# Mutating a nanobody against a DUF2383 domain-containing protein

The target, a DUF2383 domain-containing protein: MKYTKEVSEKLNDLLTKNYDAEAGYKLAKDKVNSSRIKDFFTDQAQERYNFGHELKEEIRNYGESPDKGTSLKGDAHRTWMKFKSAFSTNNEEAILEEAIRGEKTALEEYNSIISETALPPSTKNMLTSHRNTILNSLSRVTAMEEIA

The starting nanobody, numbered sequentially along its chain: EVQLVESGGGVVQPGGSLRLSCAASGFTLSDFVSYWYRQAAGIERELIAYIGTDGSTIYVDSVKGRFTISRDNSENTMYLQMNSLRAEDTGLYYCARDLTPEEERQRRRGSLWHWGQGTLVTVSS

Modelled complex:
């Protein structure tokens, strides 16, 4: 497999996951009552949209085509599918817990790809920036769930 | 039994340094993503540093350039070297790791991290 195609497939995996996360956060903000949590979900939706935009541009820079949307393979989105299913509980704490699981999974997925030594520096820097943002999101959501 | 035990906290003047330790037992620390959090009185816990299974490190902006997280796999211990300490660094410092899938299944509703007990850092003149 060509190097550019192999990297683009990994970026497309992240693209699909970020768009699923964006969609999940957009729906979640309407399922919670706390303005603090609504604002957090709104921010996360925008950040994941921005990640998707940056990923698409990088894929195009490789001369490859960005995927159109969500993955058809269930395993890649299992955590975010659980996030969506939590909406039927009408339980803000349960919705937050699934968001935390989704963020931890996203962080792990970014780390896995970043550790690949074949990535060009511009791609590695972009993914590292996304990862740093996800870490900040974990800090914010931990604060919302925990009783200090 | 799984344990994380923090140590090395104390009282230090602004501009000073401290090195915190997080000794792990009952599991191999390098198999987990691990974290340092801190908590000032009356405030929520704040994530400050992360170390991945591959040894990669991430810091929040408020501590970047002053704090260094590291791991000694032979001692099964994680460290936080804190330099140029400021009054706003005062608080309880916790190490933490992610739960295993089995731990997540077996827990009652509660934290999604396995936490240590904390070690107190006081930065005062």
């Amino acid at each position: 497999m060509k190097y550019t195609k192999e990297v683009s497939e990994k970026l497309n995996d992240l693209l699909t996951k970020n768009y699923d996360a964006e969609a999940g956060y957009k729906l979640a903000k309407d399922k919670v009552n706390s303005s603090r949590i609504k604002d957090f979900f709104t921010d996360q939706a925008q950040e994941r949209y921005n990640f998707g935009h940056e990923l698409k541009e990088e894929i195009r820079n490789y001369g490859e085509s960005p995927d159109k949307g969500t993955s058809l393979k269930g395993d890649a989105h299992r955590t975010w599918m659980k996030f969506k299913s939590a909406f039927s509980t009408n339980n803000e704490e349960a919705i937050l817990e699934e968001a935390i699981r989704g963020e931890k999974t996203a962080l792990e997925e970014y780390n896995s790809i970043i550790s690949e030594t074949a990535l060009p520096p511009s791609t590695k820097n972009m993914l590292t920036s996304h990862r740093n943002t996800i870490l900040n999101s974990l800090s914010r959501v931990t604060a919302m769930e925990e009783i200090a | 039994e799984v344990q994380l035990v923090e140590s090395g906290g104390g009282v230090v003047q602004p501009g000073g340094s401290l090195r915190l330790s997080c000794a792990a037992s009952g599991f191999t620390l390098s198999d987990f993503v691990s974290y340092w959090y801190r908590q000032a009185a009356g405030i929520e816990r704040e994530l400050i540093a992360y170390i991945g299974t591959d040894g990669s490190t991430i810091y929040v902006d408020s501590v970047k350039g002053r704090f260094t997280i590291s791991r000694d796999n032979s001692e099964n211990t994680m460290y936080l070297q804190m330099n140029s300490l400021r009054a706003e660094d005062t608080g309880l410092y916790y190490c933490a790791r992610d739960l295993t899938p089995e731990e997540e299944r077996q827990r009652r509703r509660g934290s999604l991290w396995h936490w240590g007990q904390g070690t107190l850092v006081t930065v005062s003149s």

All structures and effects are computed rather than measured, reflecting how a model rates each predicted interface.

## Design 1

What do S111→R and L112→G do in the nanobody's CDR3?

Prediction: Binding is far less likely, by the model. S111 has no consistent partner, but L112 lies against target E97, I100 and R101, its backbone hydrogen-bonding to target K104. Glycine removes that side chain, although the mutant cannot be placed reliably and neither mutation can be singled out. The start remains the working design.

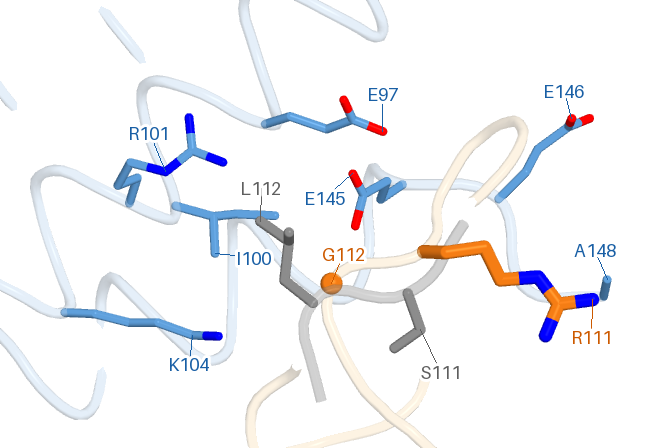
L112→G and S111→R near target E97, I100, R101 and K104, with old side chains gray, new ones orange and target residues blue. Dashes in these pictures mark polar contacts in a single prediction; the discussion ignores those that don't recur across predictions.

## Design 2

What if S111→R comes with its neighbor G110→Y and with S56→R in CDR2?

Prediction: The modelled interface deteriorates sharply, so the start stays. S56 only grazes target N111, and G110 target E97. These small residues may leave little room for bulky replacements, but no dependable structure emerges to confirm it.

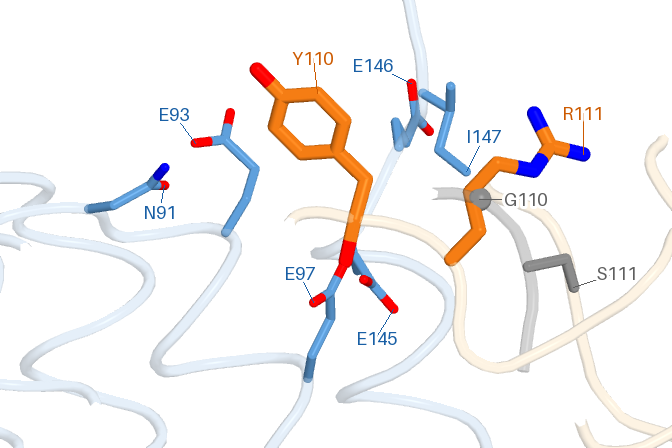
S111→R and G110→Y near target E93, E97 and I147.

## Design 3

How does the nanobody fare with I58→H in CDR2 and W113→F in CDR3?

Prediction: It is a much poorer predicted binder and is dropped. I58 rests on target R131 and L135, while W113 covers target I100, K104, L138 and T142. Both replacements offer less nonpolar surface, a plausible cost, though their contacts are unresolved.

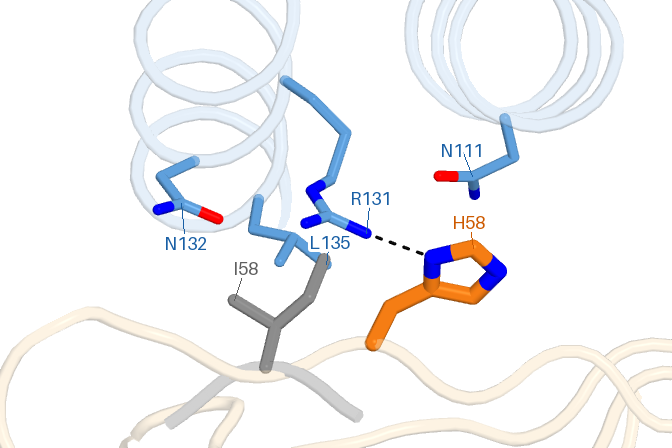
I58→H beside target R131 and L135.

## Design 4

What follows from S56→T in CDR2 with G110→S and S111→R in CDR3?

Prediction: The modelled interface improves, and this becomes the working design. T56, with its extra methyl group, settles against target N111. S110 supplies a hydroxyl and hydrogen-bonds to target E97, while R111 brushes target I147 and A148. Together these gains appear to outweigh a lost hydrogen bond between framework Y37 and target T142.

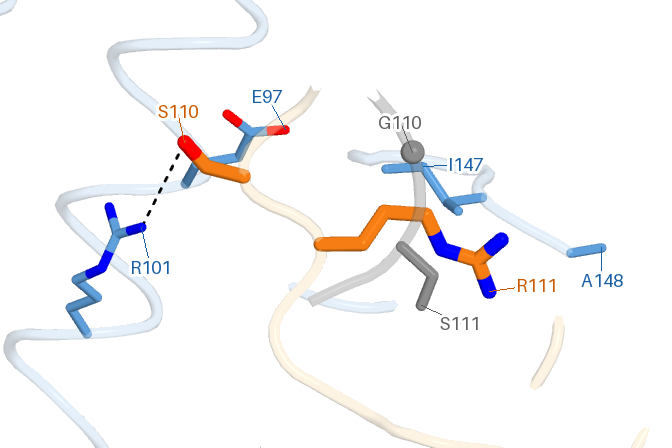
G110→S and S111→R near target E97, I147 and A148, with the old binder overlaid on the new pose.

## Design 5

What is the effect of D54→N and I58→D in CDR2, plus D98→E in CDR3?

Prediction: Expected binding is far weaker, and none is kept. D54 skims target S115, I58 contacts target R131 and L135, and D98 forms a salt bridge with target K104. The new arrangement is uncertain, but a charge beside leucine, or a longer acid in the salt bridge, could be unfavorable.

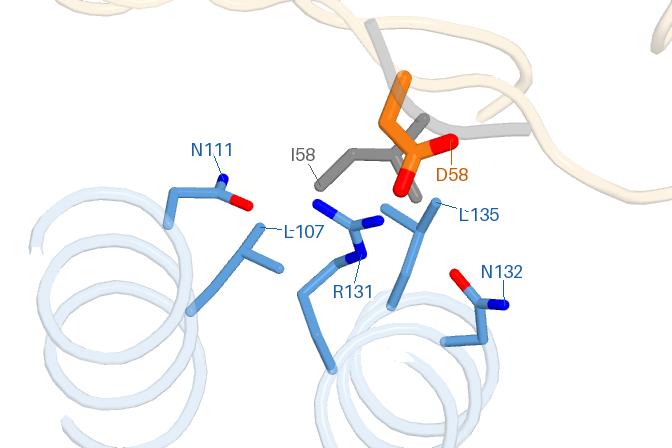
I58→D near target L107, R131 and L135.

## Design 6

How do Y50→F in CDR2 and S110→T in CDR3 compare with the working design?

Prediction: The computed effect is strongly negative, so both are discarded. Y50 leans on target L107 and L135 and hydrogen-bonds to target N111; S110 bonds to target E97. Phenylalanine lacks the hydroxyl and threonine adds a branch. Either might explain why the model finds no convincing placement.

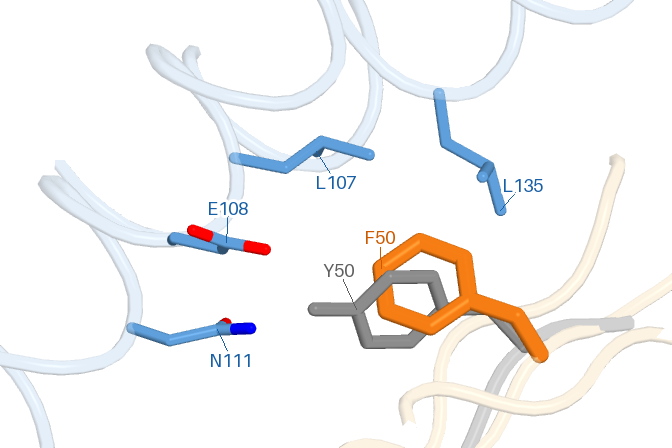
Y50→F, overlaid on the earlier pose, near target L107, N111 and L135.

## Design 7

What happens with Y35→Q, Y59→I and R109→Y, one in each CDR?

Prediction: The design is much less likely to bind, by the model, and is set aside. Y35 lightly touches target K104 and L138, and Y59 target L135. R109 forms a salt bridge with target E93 that tyrosine cannot reproduce. That loss may matter, but the new contacts are unknown.

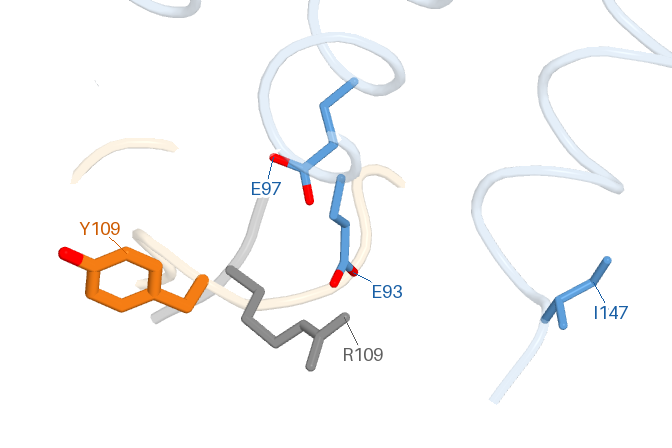
R109→Y near target E93, E97 and I147.

## Design 8

What about T56→Y and I58→V in CDR2, with E104→V in CDR3?

Prediction: Modelled binding weakens greatly, leaving the working design unchanged. T56 sits against target N111, I58 against target R131 and L135, and E104 pairs with target R101. Reshaping the CDR2 surface while removing a salt bridge may be too disruptive; no trustworthy complex results.

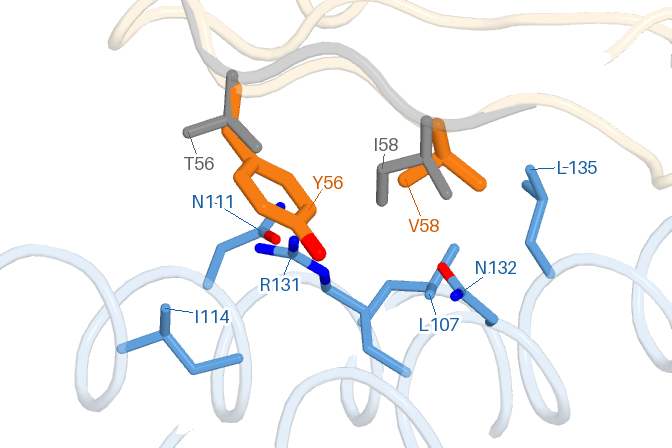
I58→V and T56→Y, overlaid on the earlier pose, near target N111, R131 and L135.

## Design 9

What comes of pairing L112→G with W113→Y in CDR3?

Prediction: This is a better predicted binder and becomes the working design. L112's packing against target I100 gives way to a backbone hydrogen bond from G112 to target K104. Y113 keeps tryptophan's contact with that lysine and adds packing and a hydrogen bond at target T142.

Framework Y37 regains its bond to that threonine, framework W115 also reaches it, and binder R111 meets target E145, while framework V60 leaves target L135. Design 1 also contains G112 and R111, so their value seems to depend on the surrounding sequence.

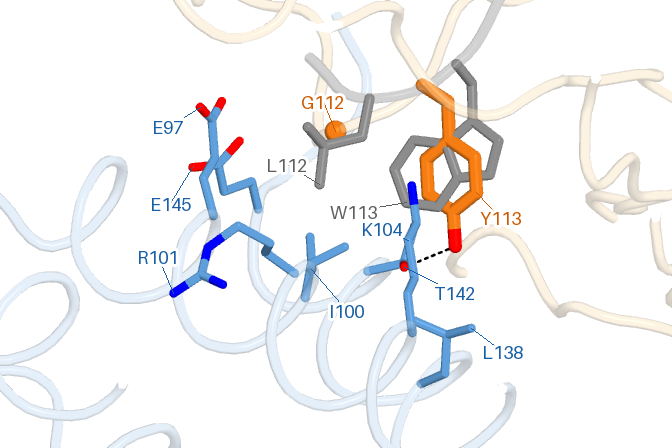
W113→Y and L112→G near target I100, K104 and T142.

## Design 10

What if T56→S in CDR2 and S110→G in CDR3 restore the starting residues?

Prediction: Expected binding is essentially unchanged, and the working design keeps T56 and S110. By now both make only glancing contacts. G110 has no regular partner, and S56 hydrogen-bonds to target N111, while binder Y50 loses its own bond there and its packing against target L135. The gain and losses may cancel.

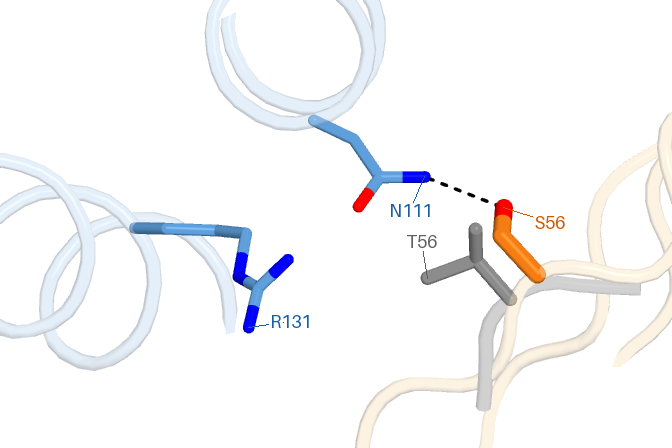
T56→S beside target N111 and R131.

## Design 11

How does the model respond to I58→L in CDR2 and R107→D in CDR3?

Prediction: The computed effect is positive, and both enter the working design. Leucine preserves the packing against target R131 and L135, and binder position 107 has no lasting contact before or after. Binder R111 trades its contact with target E145 for a hydrogen bond to the backbone of target M144, while binder R108 approaches the like-charged target R101. These contacts do not clearly explain the gain.

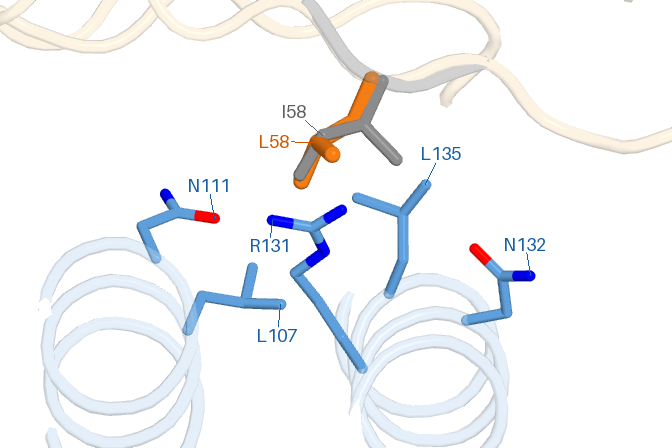
I58→L near target R131 and L135.

## Design 12

Where do Y35→E in CDR1, Y59→I in CDR2 and R108→N in CDR3 lead?

Prediction: The modelled interface deteriorates severely, and all are rejected. Replacing R108 should ease repulsion from target R101, yet the complex becomes uncertain. As in Design 7, both tyrosines are lost. They only skim target K104, L138 and L135, so they might instead support the nanobody's own shape.

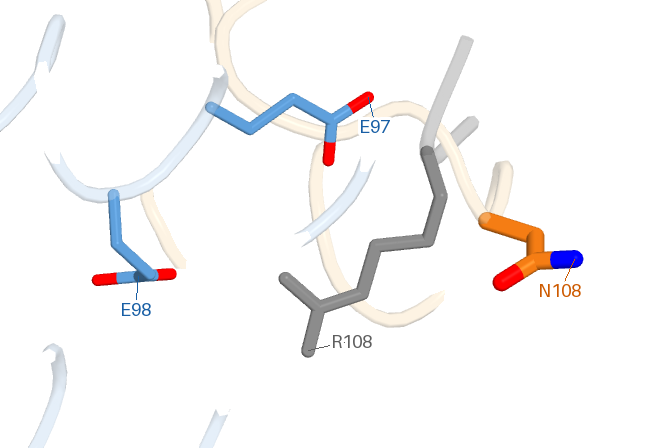
R108→N, overlaid on the earlier pose, near target E97 and E98.

## Design 13

What do E104→R and R111→M change in CDR3?

Prediction: Modelled binding is weaker, and neither is retained. R104 turns a salt bridge with target R101 into a meeting of positive charges. M111 lies against target I100, T142 and E145, but lacks arginine's salt bridge to target E93 and its hydrogen bonds to the target backbone at V141, T142 and M144. Framework W115 also loses its contact. The missing polar interactions probably contribute.

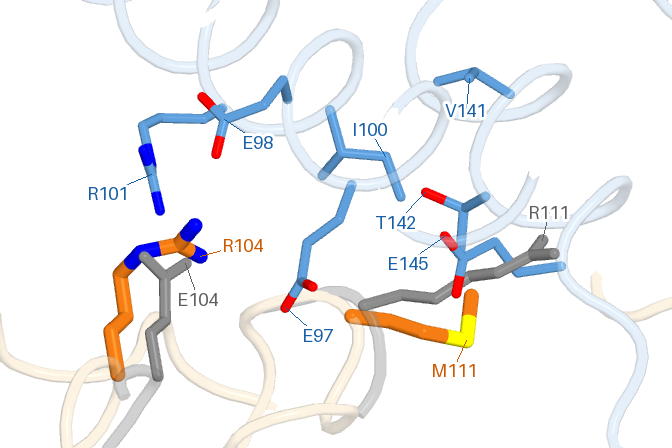
R111→M and E104→R near target I100, R101, T142 and E145.

## Design 14

How do Y50→Q in CDR2 and Y113→D in CDR3 fare?

Prediction: The result is a far poorer predicted binder and is discarded. Y50 engages target L107, L135 and N111, and Y113 target K104 and T142, each combining packing with hydrogen bonding. Smaller polar residues probably cannot do both jobs, though their positions remain unresolved.

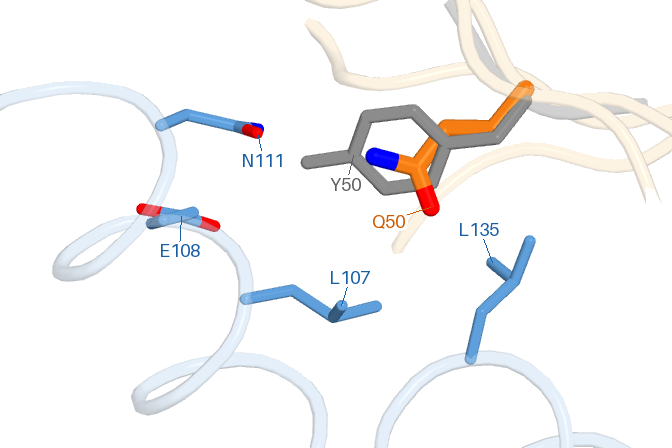
Y50→Q, overlaid on the earlier pose, near target L107, N111 and L135.

## Design 15

What if the same binder positions take Y50→H and Y113→H?

Prediction: Expected binding is much weaker, so the tyrosines stay. H50 hydrogen-bonds to target E108 in place of tyrosine's contacts with target L107, L135 and N111. H113 still touches target T142 but loses the hydrogen bond and the packing against target K104. New contacts from binder L58 to target L107 and binder G112 to target E97 apparently cannot compensate for the smaller rings.

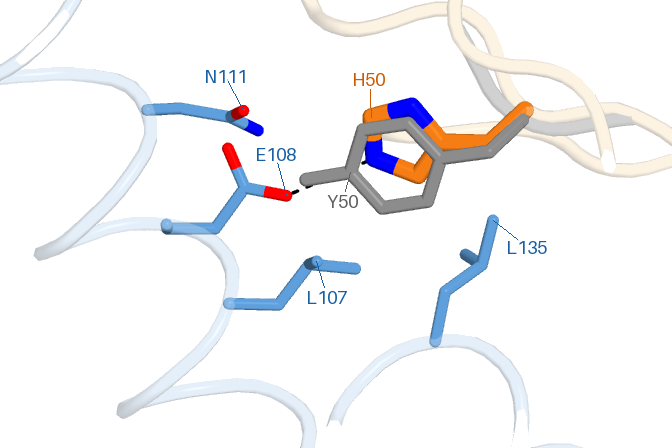
Y50→H near target L107, E108, N111 and L135.

## Design 16

What results from T56→S in CDR2 with Y113→Q in CDR3?

Prediction: By the model, binding is far less likely, and the working design stands. T56 contacts target N111, and Y113 target K104 and T142; the mutant has no reliable placement. Because S56 is tolerated in Design 10, the lost ring is the likelier cause.

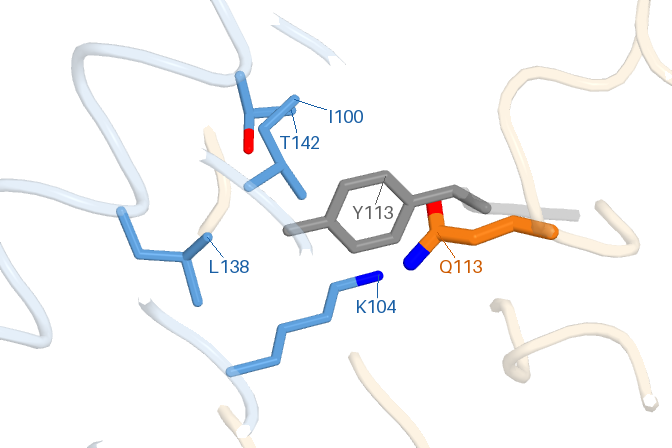
Y113→Q near target I100, K104, L138 and T142.

## Which design comes out ahead?

Design 11 is the best overall and a far better predicted binder than the start. It carries S56→T, I58→L, R107→D, G110→S, S111→R, L112→G and W113→Y.

Its sequence: EVQLVESGGGVVQPGGSLRLSCAASGFTLSDFVSYWYRQAAGIERELIAYIGTDGTTLYVDSVKGRFTISRDNSENTMYLQMNSLRAEDTGLYYCARDLTPEEERQDRRSRGYHWGQGTLVTVSS

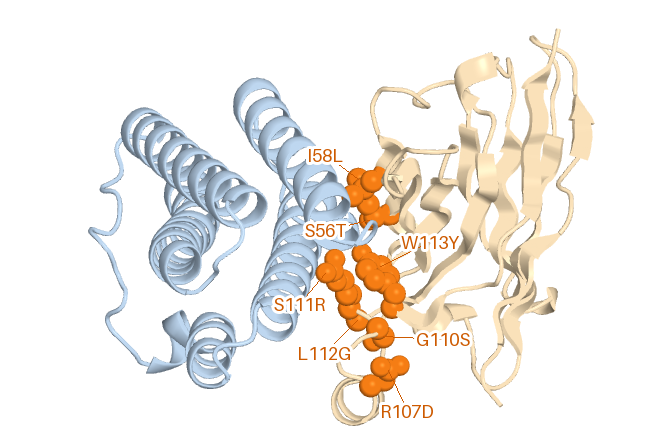
The whole final complex, with the target pale blue, the binder pale orange and side chains that differ from the start as orange spheres.

## What does this target want from a binder?

The predictions favor side chains that both pack and hydrogen-bond along the target's helices: binder Y50 at target L107, L135 and N111, and binder Y113 at target K104 and T142. They also favor leucine or isoleucine at binder position 58, a small hydroxyl residue at 56, and glycine at 112 when paired with Y113. The framework contributes too, with Y37 and W115 at target T142, and L47 against target L135, L138 and S139.

Complementary charges complete the modelled interface: binder E44, D98, E104 and R111 pair with target R36, K104, R101 and E93, respectively. The arginine also bonds to the target backbone.

The predictions disfavor designs that replace binder Y50 or Y113, put polar residues at 58, remove the acid at 104, or lose Y35 and Y59 together. Every design changes several residues at once, so these preferences for individual positions remain inferences.